The target is bacterial large ribosomal subunit protein uL23: MNYYRTIIRRPVVTEKSMRESEELGKYTFEVSPQANKVEIRRAIEALFNVTVTEVNTMRVSGKTRRRSYRHGTGRTAERKKAMVTLAPGQSIDVVEMGG

The starting design is an 89-residue minibinder: SPEEEARRFRQFLRYAMEHFPEETRRELRFAARIVLRRNPEYQELFGIDLEDYEDEDEDYDEEDYDDEDERFAMWVLRNQYRRWKREHQ

Here is the predicted structure of the unmutated complex.
Amino acid sequence: MNYYRTIIRRPVVTEKSMRESEELGKYTFEVSPQANKVEIRRAIEALFNVTVTEVNTMRVSGKTRRRSYRHGTGRTAERKKAMVTLAPGQSIDVVEMGG
Amino acid sequence: SPEEEARRFRQFLRYAMEHFPEETRRELRFAARIVLRRNPEYQELFGIDLEDYEDEDEDYDEEDYDDEDERFAMWVLRNQYRRWKREHQ
């Protein structure tokens, strides 16, 4: 169905990611941990009407919660980030809220 | 002017539903539904009827959306609208 919205969760907006987008055409997103590179590429291309030339993914460990021991030991959900490189001349506006 | 932007946005959505690839249309429809349900006044402001974006795939429960989901939806809509404006004057 509309699973592309479930694959791309949000842009990661930091000084580093902004510099990478401006200098290298690389954009960093938090993505579904279950998403693979092909799904991520297709999602970005469909959502923003751009061409993706490269996708790199990284797993980000969830925080281990120890205070709620009575409910059993649980970890926060695993997180995943993806760096997406766009074709030259293309961009995604990842900072709508002011830069 | 705000009225001109509302008119152009309405025009953009109609164009997108008629001309964009199906996968993109589905994503834009979902984004519009999220924004309009969380901001009902936008239906009147933009002259957009939420019912036009309610399809058979709307077993979608809106109480599960938060401010971040709305921000994402707005982000997708604005990106596509700005691209469309550059291409259509």

The site on the target combines a nonpolar patch, including Ile8, Pro11, Phe29, Leu47, Phe48 and Val94, with charged residues such as Arg5, Arg10, Asp93 and Glu96. The binder's fourth helix covers the patch, while its second helix meets the target's N-terminal residues, Ala46 and Leu47. All structures and outcomes here are computed predictions about this interface, not measurements. Each candidate is made from and compared with the current lead, initially the starting design.

Does Q80N strengthen or weaken the modelled complex?

Prediction: It weakens it. The binder's Gln80, in the fourth helix, hydrogen-bonds to the backbone of target Leu47. Asparagine keeps the amide on a shorter side chain, but this candidate cannot be placed reliably on the target, so the cause is unclear.

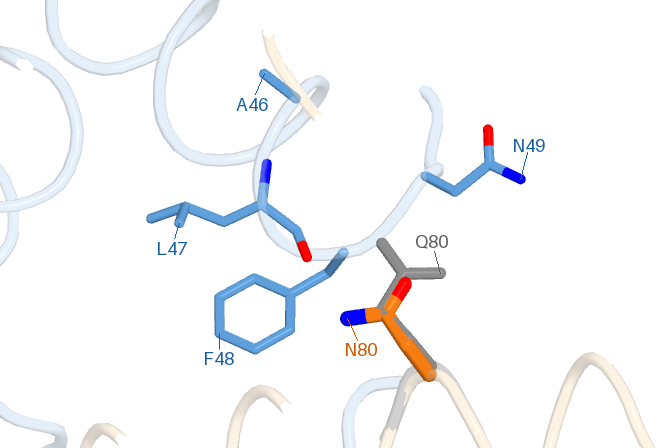
Q80N is overlaid on the lead's pose, with the old side chain gray, the new one orange and target residues, including Leu47 and Phe48, blue. Dashes in these pictures mark polar contacts in a single prediction; the text follows the consensus of the predictions, so the two can differ.

Is predicted binding impaired by N79D?

Prediction: Yes, it is impaired. The binder's Asn79, in the fourth helix, rests against target Phe48 and Asp93 and hydrogen-bonds to the Asp93 backbone. No dependable pose emerges with aspartate, which lacks the amide donor and may repel Asp93.

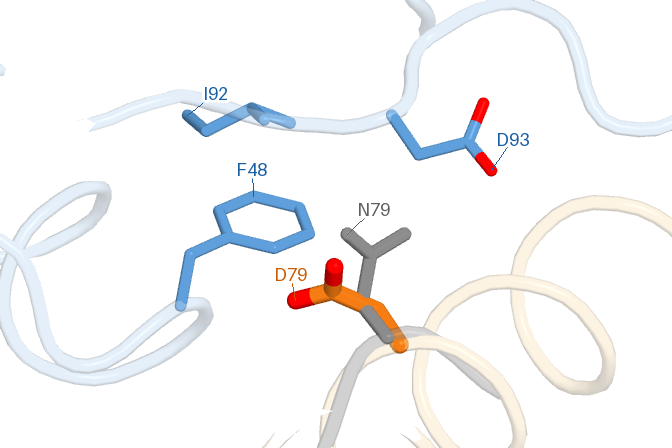
N79D is overlaid on the lead's pose beside target Phe48, Ile92 and Asp93.

Claim: Q80N/R83Q is predicted to bind better than the current lead. Agree or disagree?

Prediction: Disagree; it binds worse. In the binder's fourth helix, Gln80 and Arg83 hydrogen-bond to the target backbone at Leu47 and Phe48, respectively. Both replacements are shorter hydrogen-bond donors, but the pose is too uncertain to show whether either bond survives.

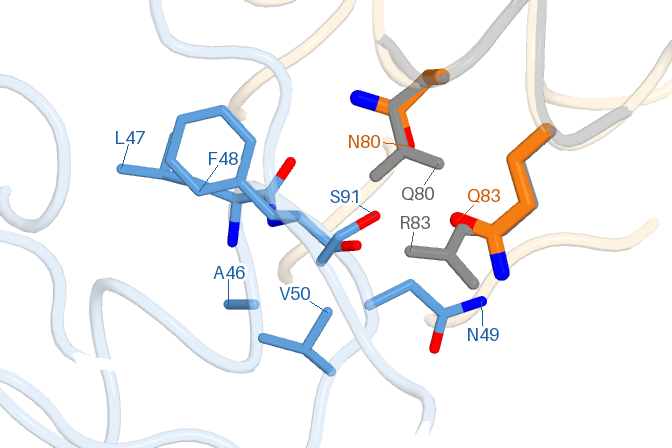
Q80N/R83Q is overlaid on the lead's pose near target Leu47, Phe48 and Asn49.

Would W75E/R78K help or hurt the modelled interaction?

Prediction: It would hurt. From the fourth helix, binder Trp75 nestles among target Pro11, Phe29, Phe48 and Val94 and hydrogen-bonds to the Asp93 backbone, while binder Arg78 forms a salt bridge with target Glu96. The candidate has no convincing pose. Lysine preserves the positive charge, so glutamate in the nonpolar patch is the likelier problem, though the edits are not separated.

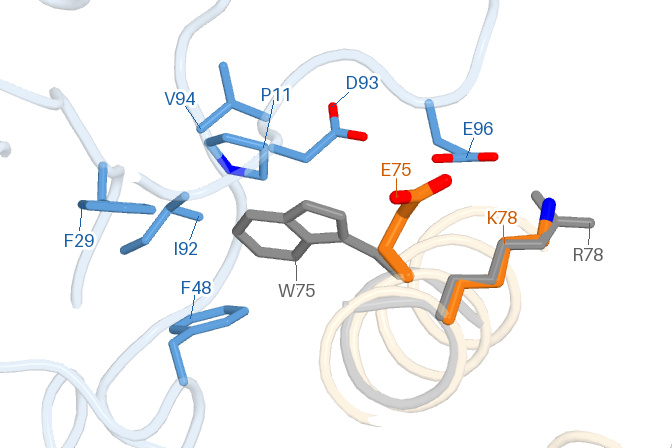
W75E/R78K is overlaid on the lead's pose near target Phe29, Phe48 and Glu96.

Is I34F/N79Y expected to bind more tightly than the current lead?

Prediction: No; binding is weaker. Binder Ile34, in the second helix, only grazes target Arg5, whereas binder Asn79 bonds to the backbone of target Asp93. The aromatic replacements may be too bulky, but their contacts cannot be established.

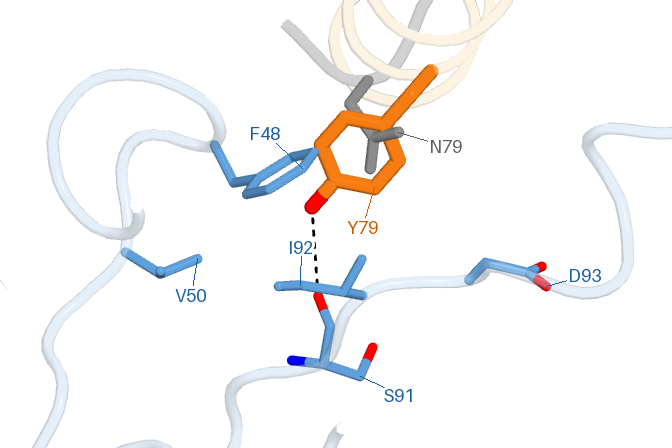
N79Y is shown with target Phe48, Ile92 and Asp93.

Does E68W/W75Y strengthen or weaken the predicted complex?

Prediction: It weakens it. Binder Glu68, in the fourth helix, forms a salt bridge with target Arg10 that tryptophan cannot make. Tyrosine at binder position 75 is still aromatic but may cover less of the nonpolar patch. No reliable arrangement emerges, and either edit could be responsible.

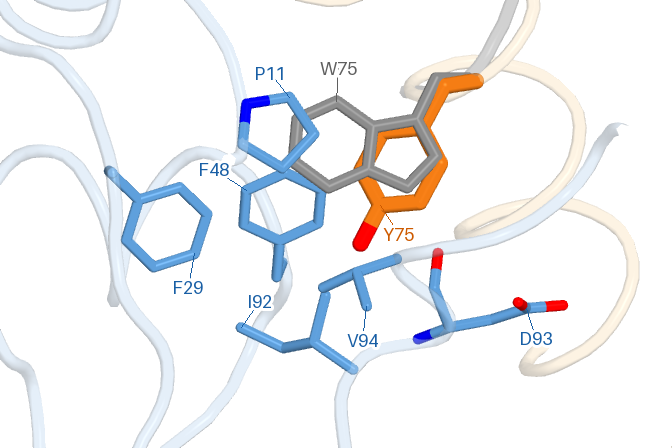
W75Y is overlaid on the lead's pose among target Pro11, Phe29, Phe48 and Val94.

Does F72Y/R83M impair computed binding?

Prediction: Yes, it does. Binder Phe72, in the fourth helix, lies against target Arg5, Ile8, Arg9 and Leu47, where an added hydroxyl may be hard to accommodate. Methionine cannot reproduce the hydrogen bond from binder Arg83 to the target backbone. Without a trustworthy pose, both explanations remain tentative.

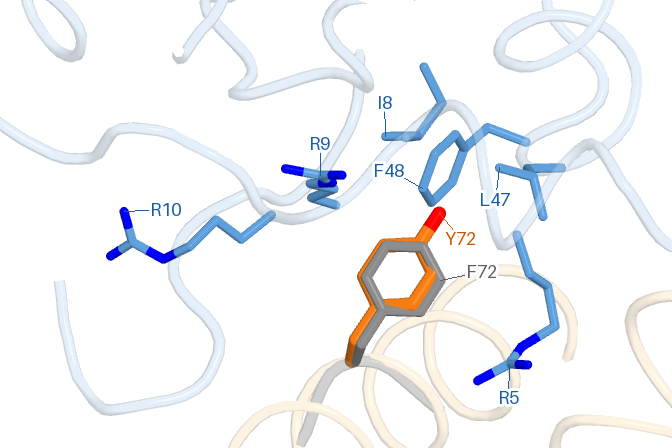
F72Y is overlaid on the lead's pose beside target Arg5, Ile8, Arg9 and Leu47.

Claim: N79E is a better predicted binder than the current lead. Agree or disagree?

Prediction: Disagree; it binds worse. Like aspartate, glutamate replaces the amide of binder Asn79 with a negative charge near target Asp93, and the pose is again unresolved. Extra reach apparently does not make an acid suitable here.

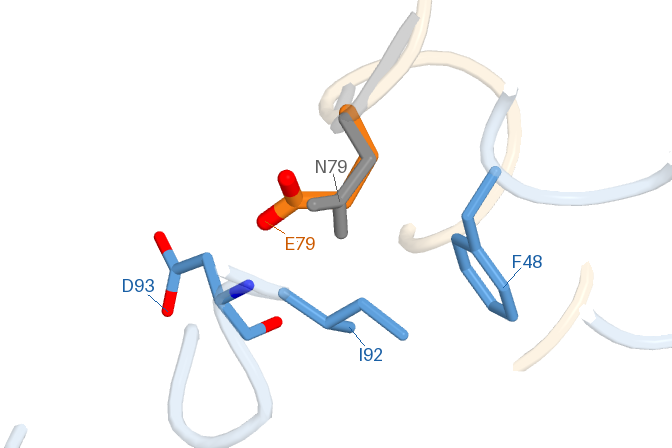
N79E is overlaid on the lead's pose next to target Phe48, Ile92 and Asp93.

Would A31N/I34L help or hurt the predicted interaction?

Prediction: It would help greatly, and this candidate becomes the current lead. Both positions lie in the binder's second helix. Neither alanine nor asparagine at 31 contacts the target consistently, and Leu34 gives up the faint contact of Ile34 with target Arg5. These contacts do not explain the gain, although an indirect effect on how the helix sits is possible.

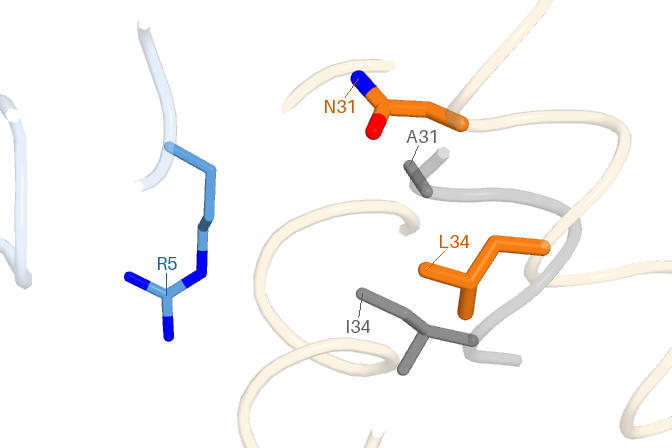
A31N/I34L is shown with target Arg5.

Is T24S/F30R predicted to bind more tightly than the current lead?

Prediction: No; it binds more weakly. In the binder's second helix, Ser24 keeps threonine's hydrogen bond to the backbone of target Ala46, and both it and binder Phe20 gain contact with target Asn49. However, binder Arg30 only brushes target Asn2, against which Phe30 packs. That loss may outweigh the gains, but neither edit is tested alone.

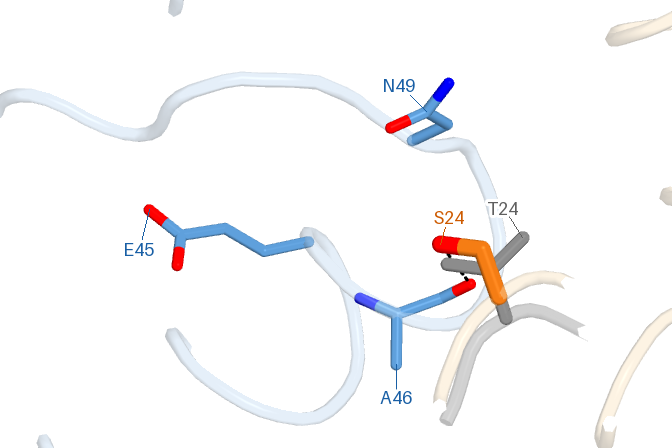
T24S is shown with target Glu45, Ala46 and Asn49.

Does F72E/N79T strengthen or weaken the computed complex?

Prediction: It weakens it severely. In the current lead, binder Phe72 contacts target Arg5, Ile8, Leu47 and Met97, largely nonpolar surroundings that probably suit glutamate poorly. Threonine may also miss the backbone hydrogen bond made by binder Asn79. The candidate settles into no credible pose.

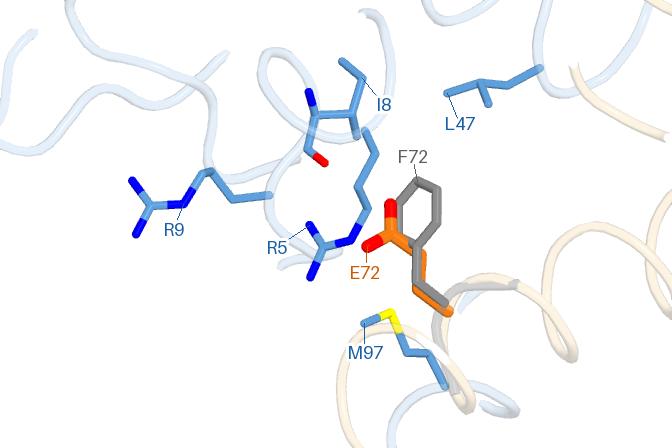
F72E is overlaid on the lead's pose among target Arg5, Ile8, Leu47 and Met97.

Is modelled binding impaired by F30I/R71Y?

Prediction: Yes, it is impaired. Binder Ile30 preserves the contact with target Asn2. In the fourth helix, binder Tyr71 leans on target Glu96, whereas Arg71 skims target Met97. Meanwhile, binder Phe72 and Trp75 both lose their packing against Met97, suggesting that the new contact comes at the expense of more useful ones.

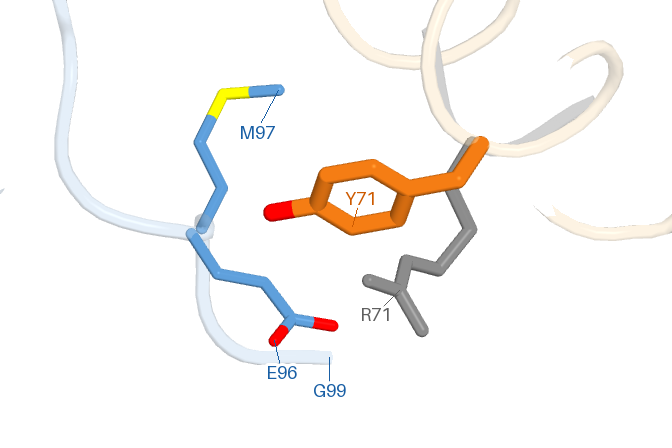
R71Y is shown with target Glu96, Met97 and Gly99.

Claim: T24V/R83Q is expected to bind better than the current lead. Agree or disagree?

Prediction: Agree; it binds far better, and both edits are carried forward. Binder Val24 trades threonine's hydrogen bond for packing against target Ala46 and Asn49. Binder Gln83 gives up arginine's bond to the backbone of target Phe48 and makes only glancing contacts. Elsewhere, binder Glu27, Trp75 and Arg82 gain packing against target Ala46, Glu96 and Asp93, respectively. A closer overall fit may repay the lost bonds, though the credit belongs to the pair.

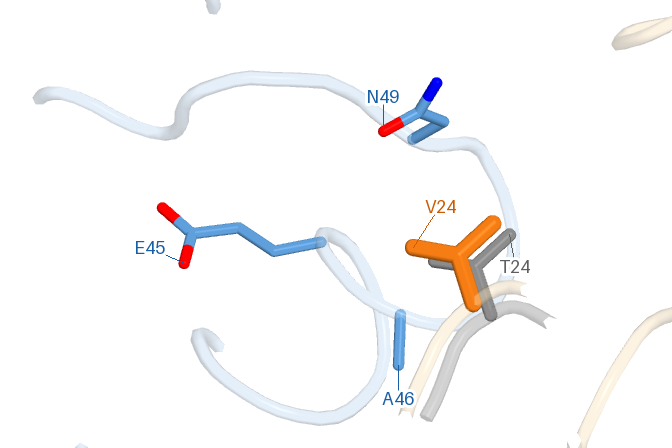
T24V is shown with target Glu45, Ala46 and Asn49.

Would Q80N help or hurt this lead's modelled interaction with the target?

Prediction: It would help, making this candidate the current lead. Like Gln80, binder Asn80 hydrogen-bonds to the backbone of target Leu47 and rests against Phe48. The recently gained packing of binder Trp75 and Arg82 disappears, so the contacts do not account for the improvement. Since the same edit hurts the starting design, its value appears to depend on the surrounding sequence.

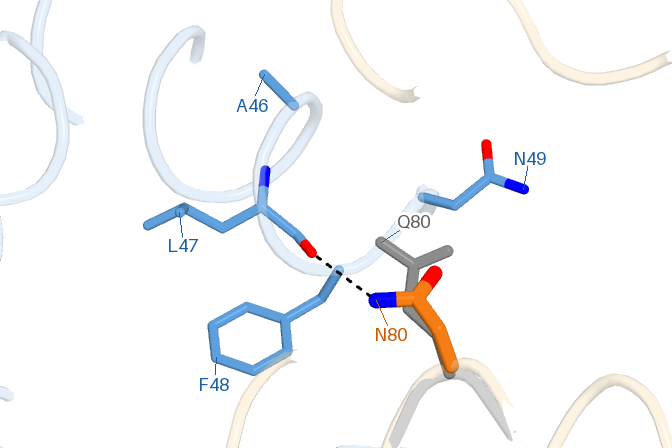
Q80N is shown with target Ala46, Leu47, Phe48 and Asn49.

Is N79F expected to bind more tightly than the current lead?

Prediction: No; binding is much weaker. Phenylalanine might seem a good partner for target Phe48, but it cannot replace the hydrogen bond from binder Asn79 to the backbone of target Asp93. No reliable pose is found, consistent with this position needing a compact, neutral amide.

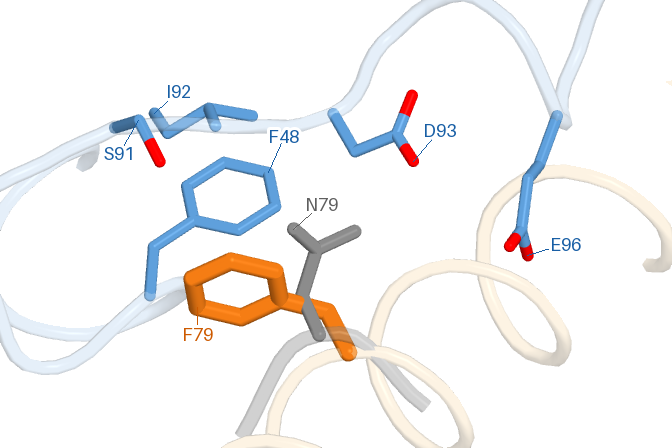
N79F is shown with target Phe48, Ile92 and Asp93.

Does F20N/N80Q strengthen or weaken the modelled complex?

Prediction: It weakens it sharply. Binder Phe20, in a loop, lightly touches target Asn49, while binder Asn80 engages target Leu47 and Phe48. The new contacts are uncertain. Restoring glutamine undoes a favorable edit, and losing the aromatic loop residue may add to the cost.

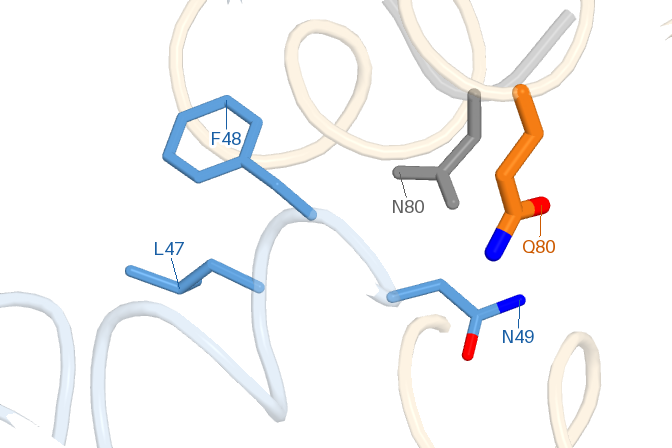
N80Q is overlaid on the lead's pose beside target Leu47, Phe48 and Asn49.

Does V24S/F30R impair predicted binding?

Prediction: Yes, binding suffers. Binder Ser24 restores a hydrogen bond to the backbone of target Ala46 but loses valine's packing against Ala46 and Asn49. Binder Arg30, like Phe30, lies against target Asn2. Packing may matter more than the bond at position 24, but both serine candidates also carry F30R, which could itself be responsible.

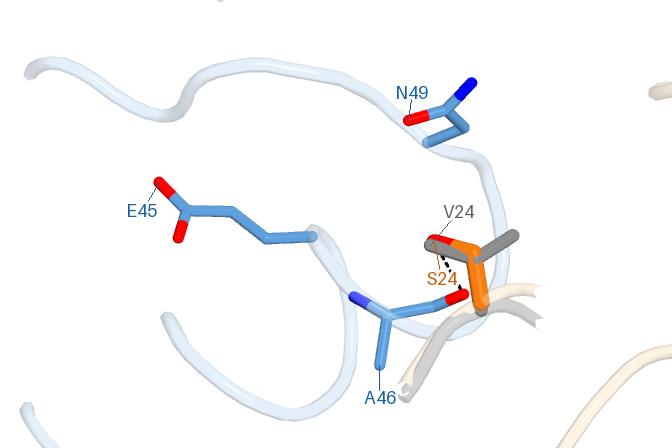
V24S is shown with target Glu45, Ala46 and Asn49.

Claim: F30S/Y60I is predicted to bind better than the current lead. Agree or disagree?

Prediction: Disagree; it binds far worse. Unlike Phe30, the small binder Ser30 hardly reaches target Asn2. Binder loop position 60 has no consistent target contact before or after. Binder Arg86 gains a hydrogen bond to target Ser91, but binder Glu23 loses its salt bridge with target Arg42, and binder Glu27 its packing against target Leu47. Either edit may unsettle the second helix.

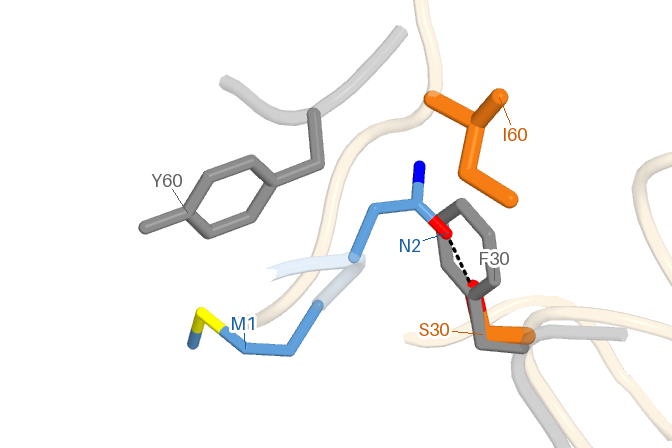
F30S/Y60I is shown with target Met1 and Asn2.

The best design overall carries T24V/A31N/I34L/Q80N/R83Q and is predicted to bind far better than the start, with a confidently modelled interface: SPEEEARRFRQFLRYAMEHFPEEVRRELRFNARLVLRRNPEYQELFGIDLEDYEDEDEDYDEEDYDDEDERFAMWVLRNNYRQWKREHQ

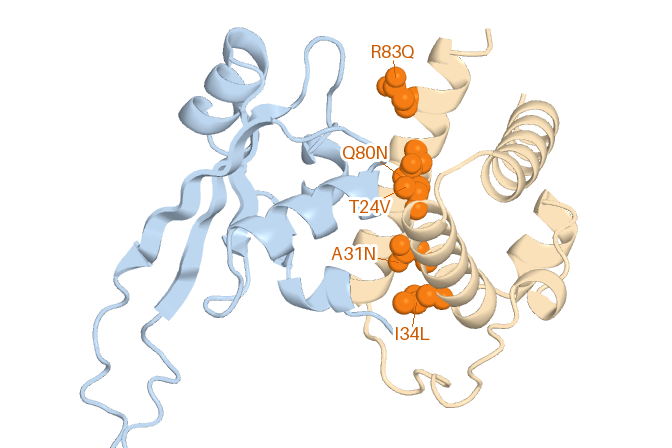
The final complex shows the target in pale blue and the binder in pale orange, with side chains that differ from the start as orange spheres.

Against this target, the predictions favor a fourth helix with aromatic and nonpolar side chains on the central patch. Binder Phe72 covers target Ile8, Leu47 and Met97, binder Trp75 reaches target Pro11, Phe29, Phe48 and Val94, and binder Val76 meets target Leu47 and Phe48. Beside them, compact amides are favored: binder Asn79 and Asn80 bond to the target backbone at Asp93 and Leu47, although Asn80 helps only in the already edited design. Around this core, binder Glu23, Glu68 and Asp69 pair with target Arg42, Arg10 and Arg5, respectively, and binder Arg82 with target Asp93 and Glu96, though none of these salt bridges is tested alone.

On the binder's second helix, the predictions favor keeping Phe30 and placing a small nonpolar valine at 24, together with glutamine at 83 in the fourth helix. Asn31 and Leu34 are also favored as a pair, despite lacking steady target contacts. The predictions disfavor acids or aromatic rings at binder position 79 and, on the less direct evidence of paired edits, replacing Phe72 or Trp75 with glutamate or even tyrosine.